Biochemist: The target is a DUF3717 domain-containing protein from Burkholderiales, possibly just one domain of it.

Its sequence is: MADITLTELEAAINYWRSVSPAAGDEMKLCREASALSRPYALMIVEHASSVSLTALDDAARSAWEAYQRHRG

The starting antibody Fv is: VH: QVQLVQSGAEVKKPGASVKVSCKASGYIPDFDTINWMRQAPGQGLEWMGWILLGNGKTTYADKFQGRVTFTLDTSISTAYMELSRLRSDDTAVYYCARGDVDQFLPGFIADIWGQGTLVTVSS VL: DVVMTQSPLSLPVTLGQPASISCRSSQSLLDSYGRTFLHWYLQKPGQSPQLLIYLVSNRFSGVPDRFSGSGSGTDFTLKISRVEAEDVGVYYCMQNLNLRWTFGQGTKLEIK

Co-folded model of the target and the binder:
Amino acid sequence: MADITLTELEAAINYWRSVSPAAGDEMKLCREASALSRPYALMIVEHASSVSLTALDDAARSAWEAYQRHRG
Amino acid sequence: QVQLVQSGAEVKKPGASVKVSCKASGYIPDFDTINWMRQAPGQGLEWMGWILLGNGKTTYADKFQGRVTFTLDTSISTAYMELSRLRSDDTAVYYCARGDVDQFLPGFIADIWGQGTLVTVSS
Amino acid sequence: DVVMTQSPLSLPVTLGQPASISCRSSQSLLDSYGRTFLHWYLQKPGQSPQLLIYLVSNRFSGVPDRFSGSGSGTDFTLKISRVEAEDVGVYYCMQNLNLRWTFGQGTKLEIK
């Protein structure tokens, strides 16, 4: 997929939150959810409706692609 | 438990500037924002703008554009609000609040507020 | 600029009775994904505001179920099914569609 919508990013973040719940006294997100939350926050701030896969950093892309492989 | 701790009360003369600090006592992700509000005595809440922790991008409410500046010192987990050319009607309690995206999708809801900083502007 | 208008501005209530606060926005708070960016805060005397309800009807963690929110488009309501002494304070609706926040004027709830 070349572009990822805001709603698709939300679904991926929620998947990773369910699989690896936030931990510690500060409720820190797991690595994958945290990595995806960064482009998600930028999309919200910039009023963007989508982000290209090539614009994601390596951690975010890996988290997205692993989520996509899980999706049935 | 994350808390936002603000600097102490200040008294200023008209024409001066004030810089209020807001320190996080714990982890706040770099994809959250710090929002600034104020509340004049006996009045309601007024939003002044926000700063994104990850890159320092700011948005200012139109009323404050040109007079307010938000900055970060990430080495001490502290956000700052500086308001210049103070007038007596800038007398208010100033609040910072975390705009949390990771709990609420679609994000940026103020869930943690600082204790407030009274700024008094009088001649 | 989205203007938020609350009514009433002053709300004296007898303990144990219901209370209802209205909030109207100058434009729809609905985004293109069907979410409505309307939130409610309570500021108790001498305290910072605290989140009660987010996205119209979702109670924030620790908020008693006697608080409920409803509405759509431009018209929203906060209800308290039975007012308790700890509910005293000023209630604000707030919108953050497009991340530019505006608050209602506040509704001061008092026990009469």

Where do they meet?

Structural biologist: On a mostly helical surface, where target Tyr40, Ala41, Ile44 and Val45 offer a hydrophobic patch, accompanied by charged Glu10 and Arg38 and a loop bearing Leu29. Numbering is sequential along each chain. All structures and outcomes here are computed, with no affinity measurements behind them.

Biochemist: What does heavy-chain F31M/N55S do?

Structural biologist: The modelled interface deteriorates. Phe31 in CDR-H1 lies against target Leu29, Ser34, Ser37 and Arg38, while heavy-chain Asn55 grazes target Leu42. The mutant cannot be placed reliably, and neither swap can be blamed alone.

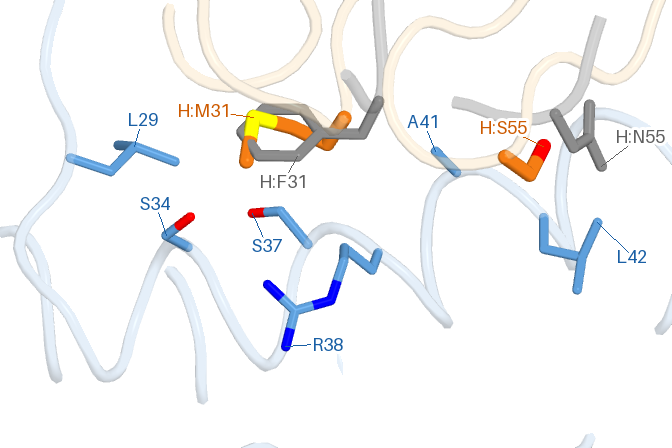
Heavy-chain F31M/N55S near target Leu29, Arg38 and Leu42, with old side chains gray, new ones orange and target residues blue. Here and below, any dashes link polar atoms that lie close in one sampled model; the text counts only contacts that most of the models share.

Biochemist: And heavy-chain L52Y?

Structural biologist: It comes out far ahead in the prediction and becomes the current lead. In CDR-H2, leucine meets only target Val45, whereas tyrosine also covers Ala41. The broad ring probably fits this hydrophobic helix face more fully.

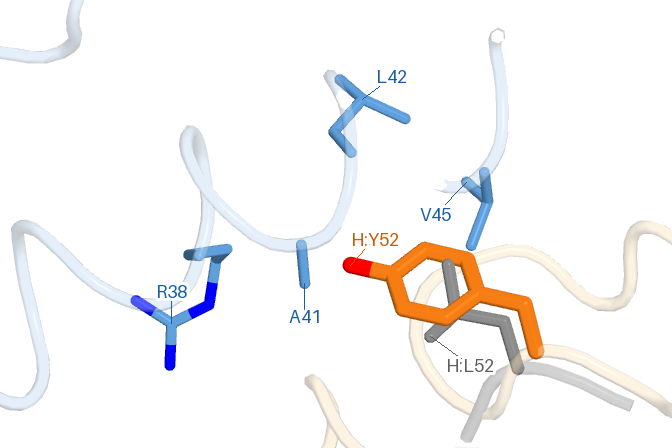
Heavy-chain L52Y beside target Ala41, Leu42 and Val45.

Biochemist: How about heavy-chain F31Y with light-chain Y33D?

Structural biologist: The prediction hardly moves, so the current lead stays. Heavy-chain Tyr31 hydrogen-bonds to target Ser34 but loses Leu29. In CDR-L1, aspartate keeps the tyrosine's contact with target Thr7 and gives up Leu6. Gains and losses may cancel, or all be small.

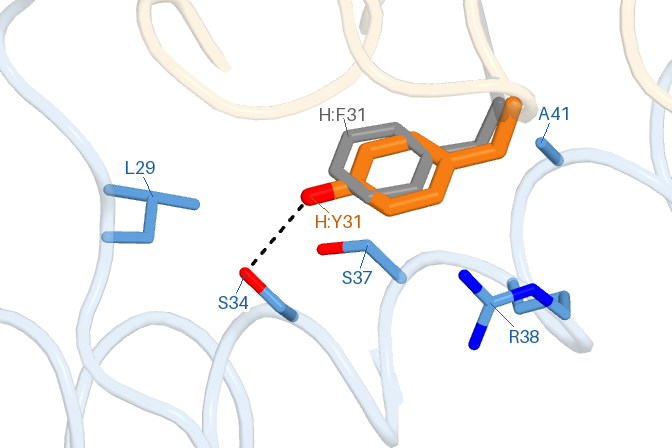
Heavy-chain F31Y with target Leu29, Ser34, Ser37 and Arg38.

Biochemist: What comes of heavy-chain L105Q/P106G?

Structural biologist: The modelled interface improves, and both CDR-H3 swaps are carried forward. Leu105 rests on target Glu10, Ile13 and Tyr40, while glutamine only brushes Glu10 and Tyr40. Proline makes little contact, but Gly106 forms a backbone hydrogen bond to target Tyr40, replacing one from heavy-chain Gly107. Glycine's flexibility may let the loop settle better, though the credit belongs to the pair.

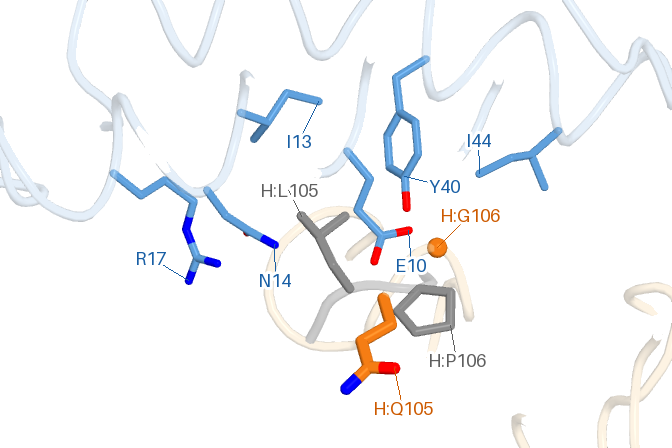
Heavy-chain L105Q/P106G near target Glu10, Ile13 and Tyr40.

Biochemist: Light-chain R35M?

Structural biologist: That comes out behind the current lead in the prediction. Arg35 in CDR-L1 forms a salt bridge with target Glu10, and neutral methionine finds no lasting contact. Losing the charge pair is the likely cost.

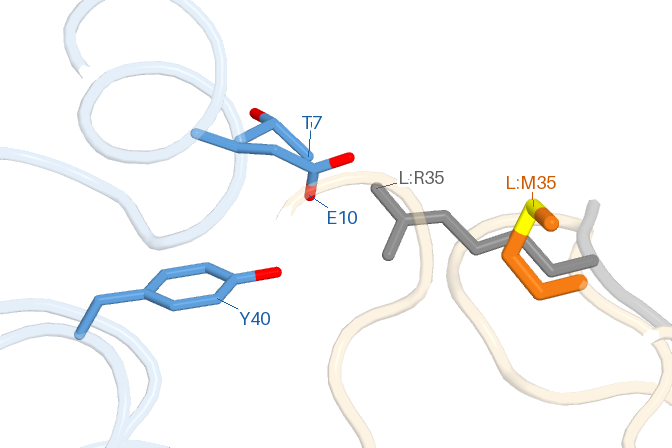
Light-chain R35M with target Thr7, Glu10 and Tyr40.

Biochemist: What happens with heavy-chain F108P?

Structural biologist: The modelled interface deteriorates sharply. Phe108 in CDR-H3 spans target Ala41, Ile44 and Val45, but proline scarcely reaches Ile44. Heavy-chain Asp102 also loses its hydrogen bond to target Ser37, so proline may distort the loop as well as uncover the patch.

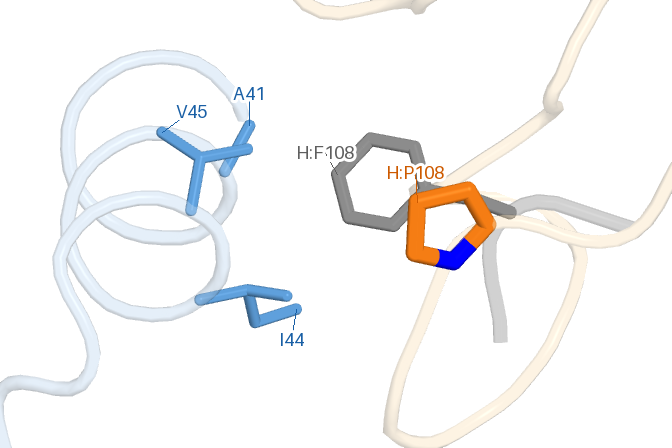
Heavy-chain F108P facing target Ala41, Ile44 and Val45.

Biochemist: And heavy-chain Y52V with light-chain Y33V?

Structural biologist: This mutant falls far behind in the prediction. In the current lead, heavy-chain Tyr52 covers target Ala41 and Val45, and light-chain Tyr33 covers target Leu6 and Thr7. Valines may be too short, but the mutant has no dependable placement to show that or separate the swaps.

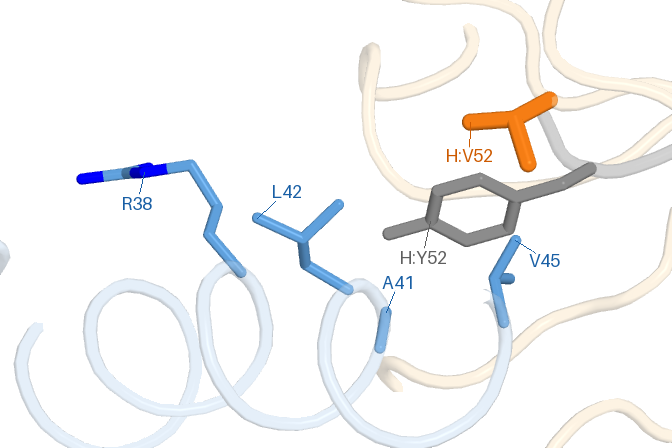
Heavy-chain Y52V near target Ala41, Leu42 and Val45.

Biochemist: How does heavy-chain D102I fare?

Structural biologist: It improves the modelled interface and joins the current lead. Asp102 in CDR-H3 has a backbone hydrogen bond to target Arg17 and a hydrogen bond to Ser37. Isoleucine instead nestles among target Ile13, Arg17, Leu29, Ser37 and Tyr40. These surroundings offer plenty of nonpolar surface, which plausibly suits a hydrocarbon better than a charge that must shed water.

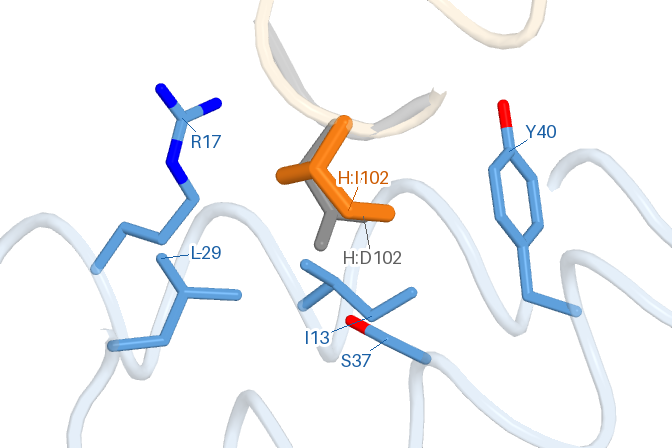
Heavy-chain D102I among target Ile13, Arg17, Leu29, Ser37 and Tyr40.

Biochemist: Heavy-chain Y52H?

Structural biologist: The prediction puts it behind. Tyr52 now lies across target Ala41, Leu42 and Val45, and histidine retains only Val45. As with leucine, the side chain seems to cover too little of the helix.

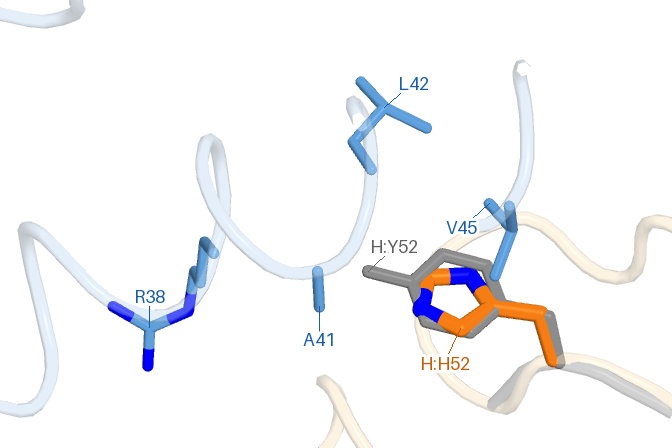
Heavy-chain Y52H beside target Ala41, Leu42 and Val45.

Biochemist: What about heavy-chain G106Y?

Structural biologist: It is level in the prediction and is not kept. Glycine's backbone bond to target Tyr40 gives way to packing against Glu10, Ile13, Asn14 and Tyr40, plus hydrogen bonds to Asn14 and the Glu10 backbone. However, heavy-chain Phe108 loses target Ala41 and Val45, which may offset those gains.

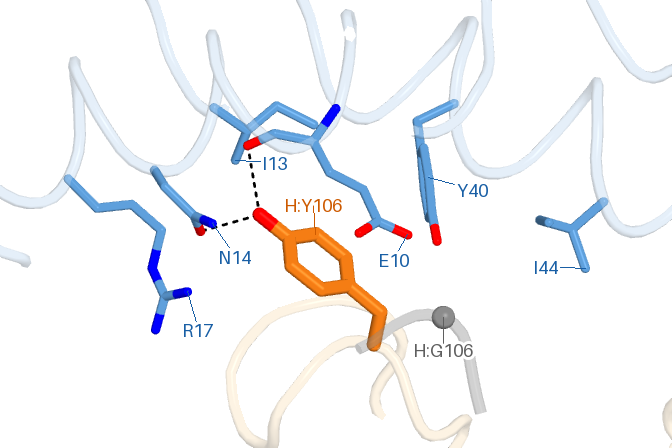
Heavy-chain G106Y with target Glu10, Ile13, Asn14 and Tyr40.

Biochemist: And light-chain Y33K?

Structural biologist: The predicted standing is about the same, and the current lead holds. Lysine only skims target Leu6 and Thr7, where tyrosine sits snugly, suggesting that this packing contributes little.

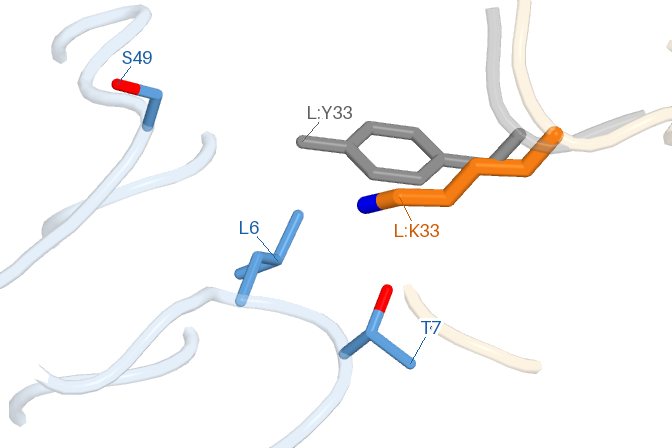
Light-chain Y33K near target Leu6, Thr7 and Ser49.

Biochemist: What does heavy-chain F31Y/V101L give?

Structural biologist: A near tie in the prediction, so neither swap is kept. Tyr31 meets the same residues as phenylalanine, and Leu101 in CDR-H3 rests on target Tyr40 and Ala41 as valine does. Heavy-chain Gln105 gains a backbone hydrogen bond to target Tyr40, while heavy-chain Tyr52 loses target Leu42 and heavy-chain Lys57 loses its bond to the target Val45 backbone.

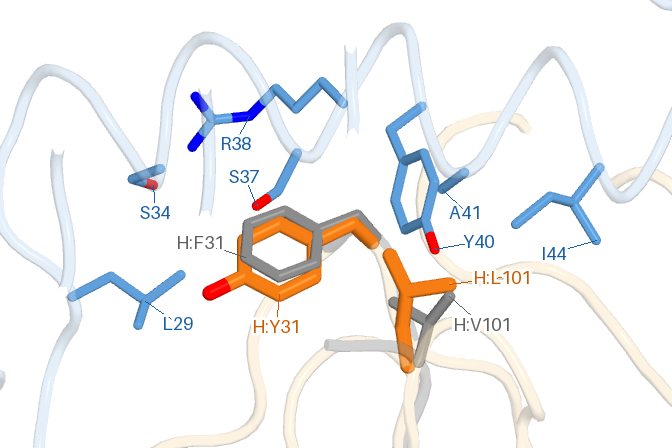
Heavy-chain F31Y/V101L with target Leu29, Arg38, Tyr40 and Ala41.

Biochemist: Heavy-chain I102V?

Structural biologist: It keeps pace in the prediction without displacing the current lead. Valine holds on to target Arg17 and Leu29 but loses Ile13, Ser37 and Tyr40. Being compact and nonpolar may matter more here than reaching every neighbor.

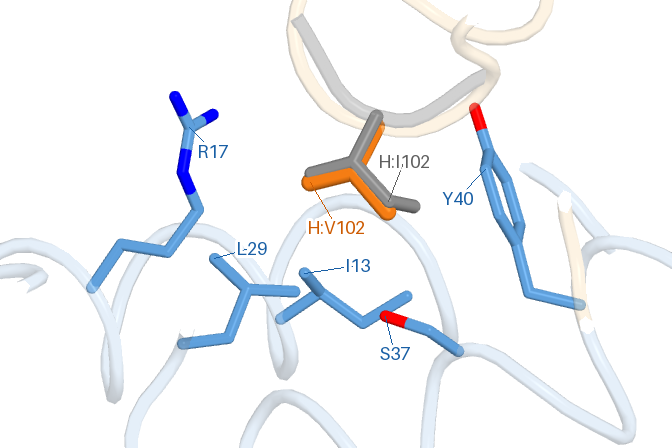
Heavy-chain I102V among target Ile13, Arg17, Leu29 and Tyr40.

Biochemist: What about heavy-chain F31Y alone?

Structural biologist: The modelled interface is essentially unchanged, and Phe31 stays. Either ring lies against target Leu29, Ser34, Ser37 and Arg38, so the hydroxyl appears to add little.

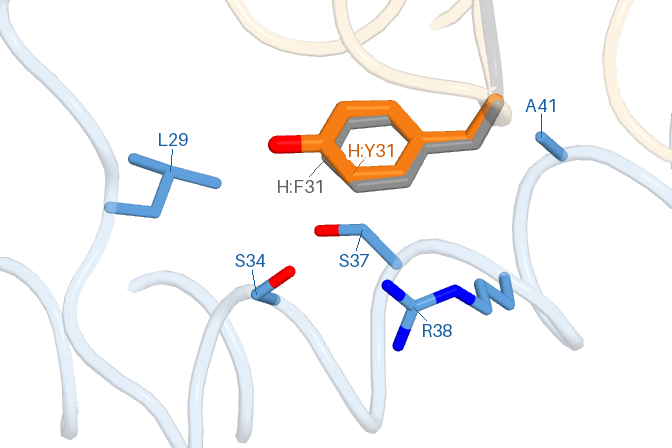
Heavy-chain F31Y beside target Leu29, Ser34, Ser37 and Arg38.

Biochemist: And heavy-chain V101W with light-chain Y33T?

Structural biologist: Together they come out far behind in the prediction. Tryptophan adds target Ile13 and Ser37 to valine's contacts, but heavy-chain Ile102 loses those same residues, and heavy-chain Tyr52 loses target Leu42. Light-chain Thr33 gives up target Leu6 and merely grazes Thr7. Since lysine is tolerated there, crowding by tryptophan is plausible, though this mutant does not isolate it.

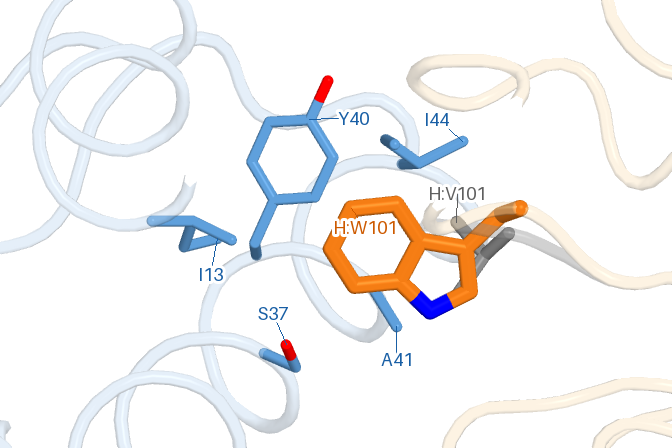
Heavy-chain V101W near target Ile13, Ser37, Tyr40 and Ala41.

Biochemist: How does heavy-chain I102Y do?

Structural biologist: The modelled interface deteriorates. Tyrosine keeps target Arg17 and Leu29, adding a backbone hydrogen bond to Arg17 and contact with Ala33, but leaves Ile13, Ser37 and Tyr40. The backbone bond to target Tyr40 shifts from heavy-chain Gly106 to Gln105, and heavy-chain Tyr27 loses its packing against target Glu26. The ring is probably too large for isoleucine's niche.

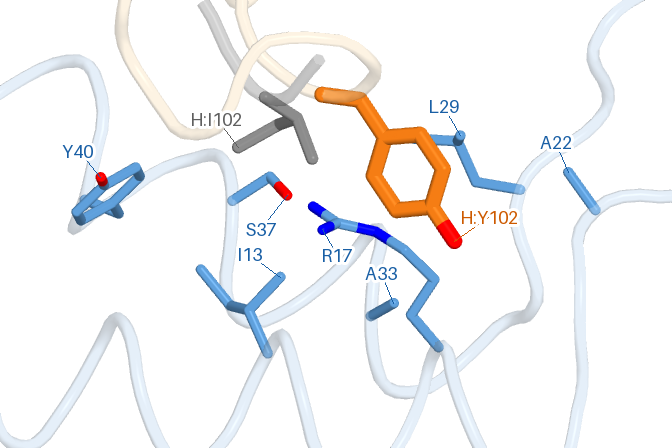
Heavy-chain I102Y with target Arg17, Leu29, Ala33 and Tyr40.

Biochemist: Heavy-chain F108V?

Structural biologist: It comes out behind in the prediction. Valine only brushes target Ile44, where phenylalanine covers Ala41, Ile44 and Val45. Taken with proline, this suggests that the position needs reach as well as hydrophobicity.

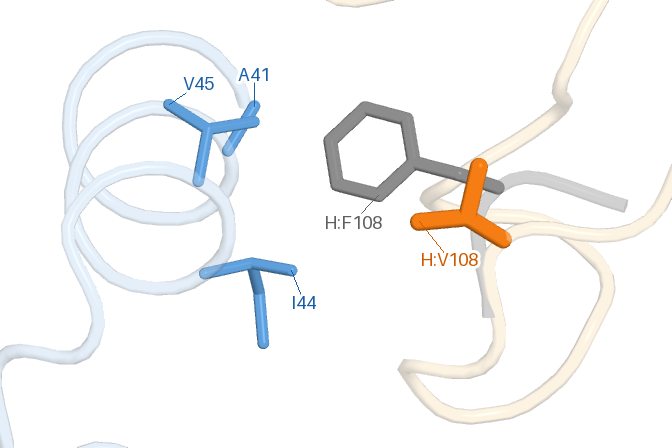
Heavy-chain F108V facing target Ala41, Ile44 and Val45.

Biochemist: Which design stands highest overall?

Structural biologist: The one carrying heavy-chain L52Y/D102I/L105Q/P106G. It is far ahead of the start in the prediction, with a confidently modelled interface.

Its sequence is: VH: QVQLVQSGAEVKKPGASVKVSCKASGYIPDFDTINWMRQAPGQGLEWMGWIYLGNGKTTYADKFQGRVTFTLDTSISTAYMELSRLRSDDTAVYYCARGDVIQFQGGFIADIWGQGTLVTVSS VL: DVVMTQSPLSLPVTLGQPASISCRSSQSLLDSYGRTFLHWYLQKPGQSPQLLIYLVSNRFSGVPDRFSGSGSGTDFTLKISRVEAEDVGVYYCMQNLNLRWTFGQGTKLEIK

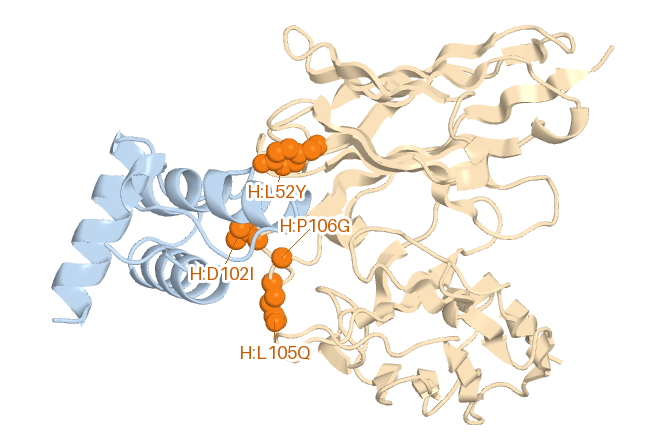
The whole final complex, with the target pale blue, the binder pale orange and side chains that differ from the start as orange spheres.

Biochemist: So what does this target want from a binder?

Structural biologist: The predictions favor large aromatic rings over the helix face around target Ala41 and Val45, supplied by heavy-chain Tyr52 and Phe108. Near target Arg17 and Leu29, they favor a compact hydrophobic residue, isoleucine or valine, at heavy-chain 102. Heavy-chain Gln105 and Gly106 are favored as a pair, with a backbone bond to target Tyr40. Heavy-chain 31 accepts phenylalanine or tyrosine, and light-chain 33 has some latitude. Arginine is preferred to methionine at light-chain 35, although its salt bridge to target Glu10 is not evident in the final model.

The predictions argue against smaller side chains at heavy-chain 52 and 108, aspartate or tyrosine at heavy-chain 102, and probably tryptophan at heavy-chain 101. Added contacts seem to bring no benefit when they displace a neighbor's hydrophobic packing.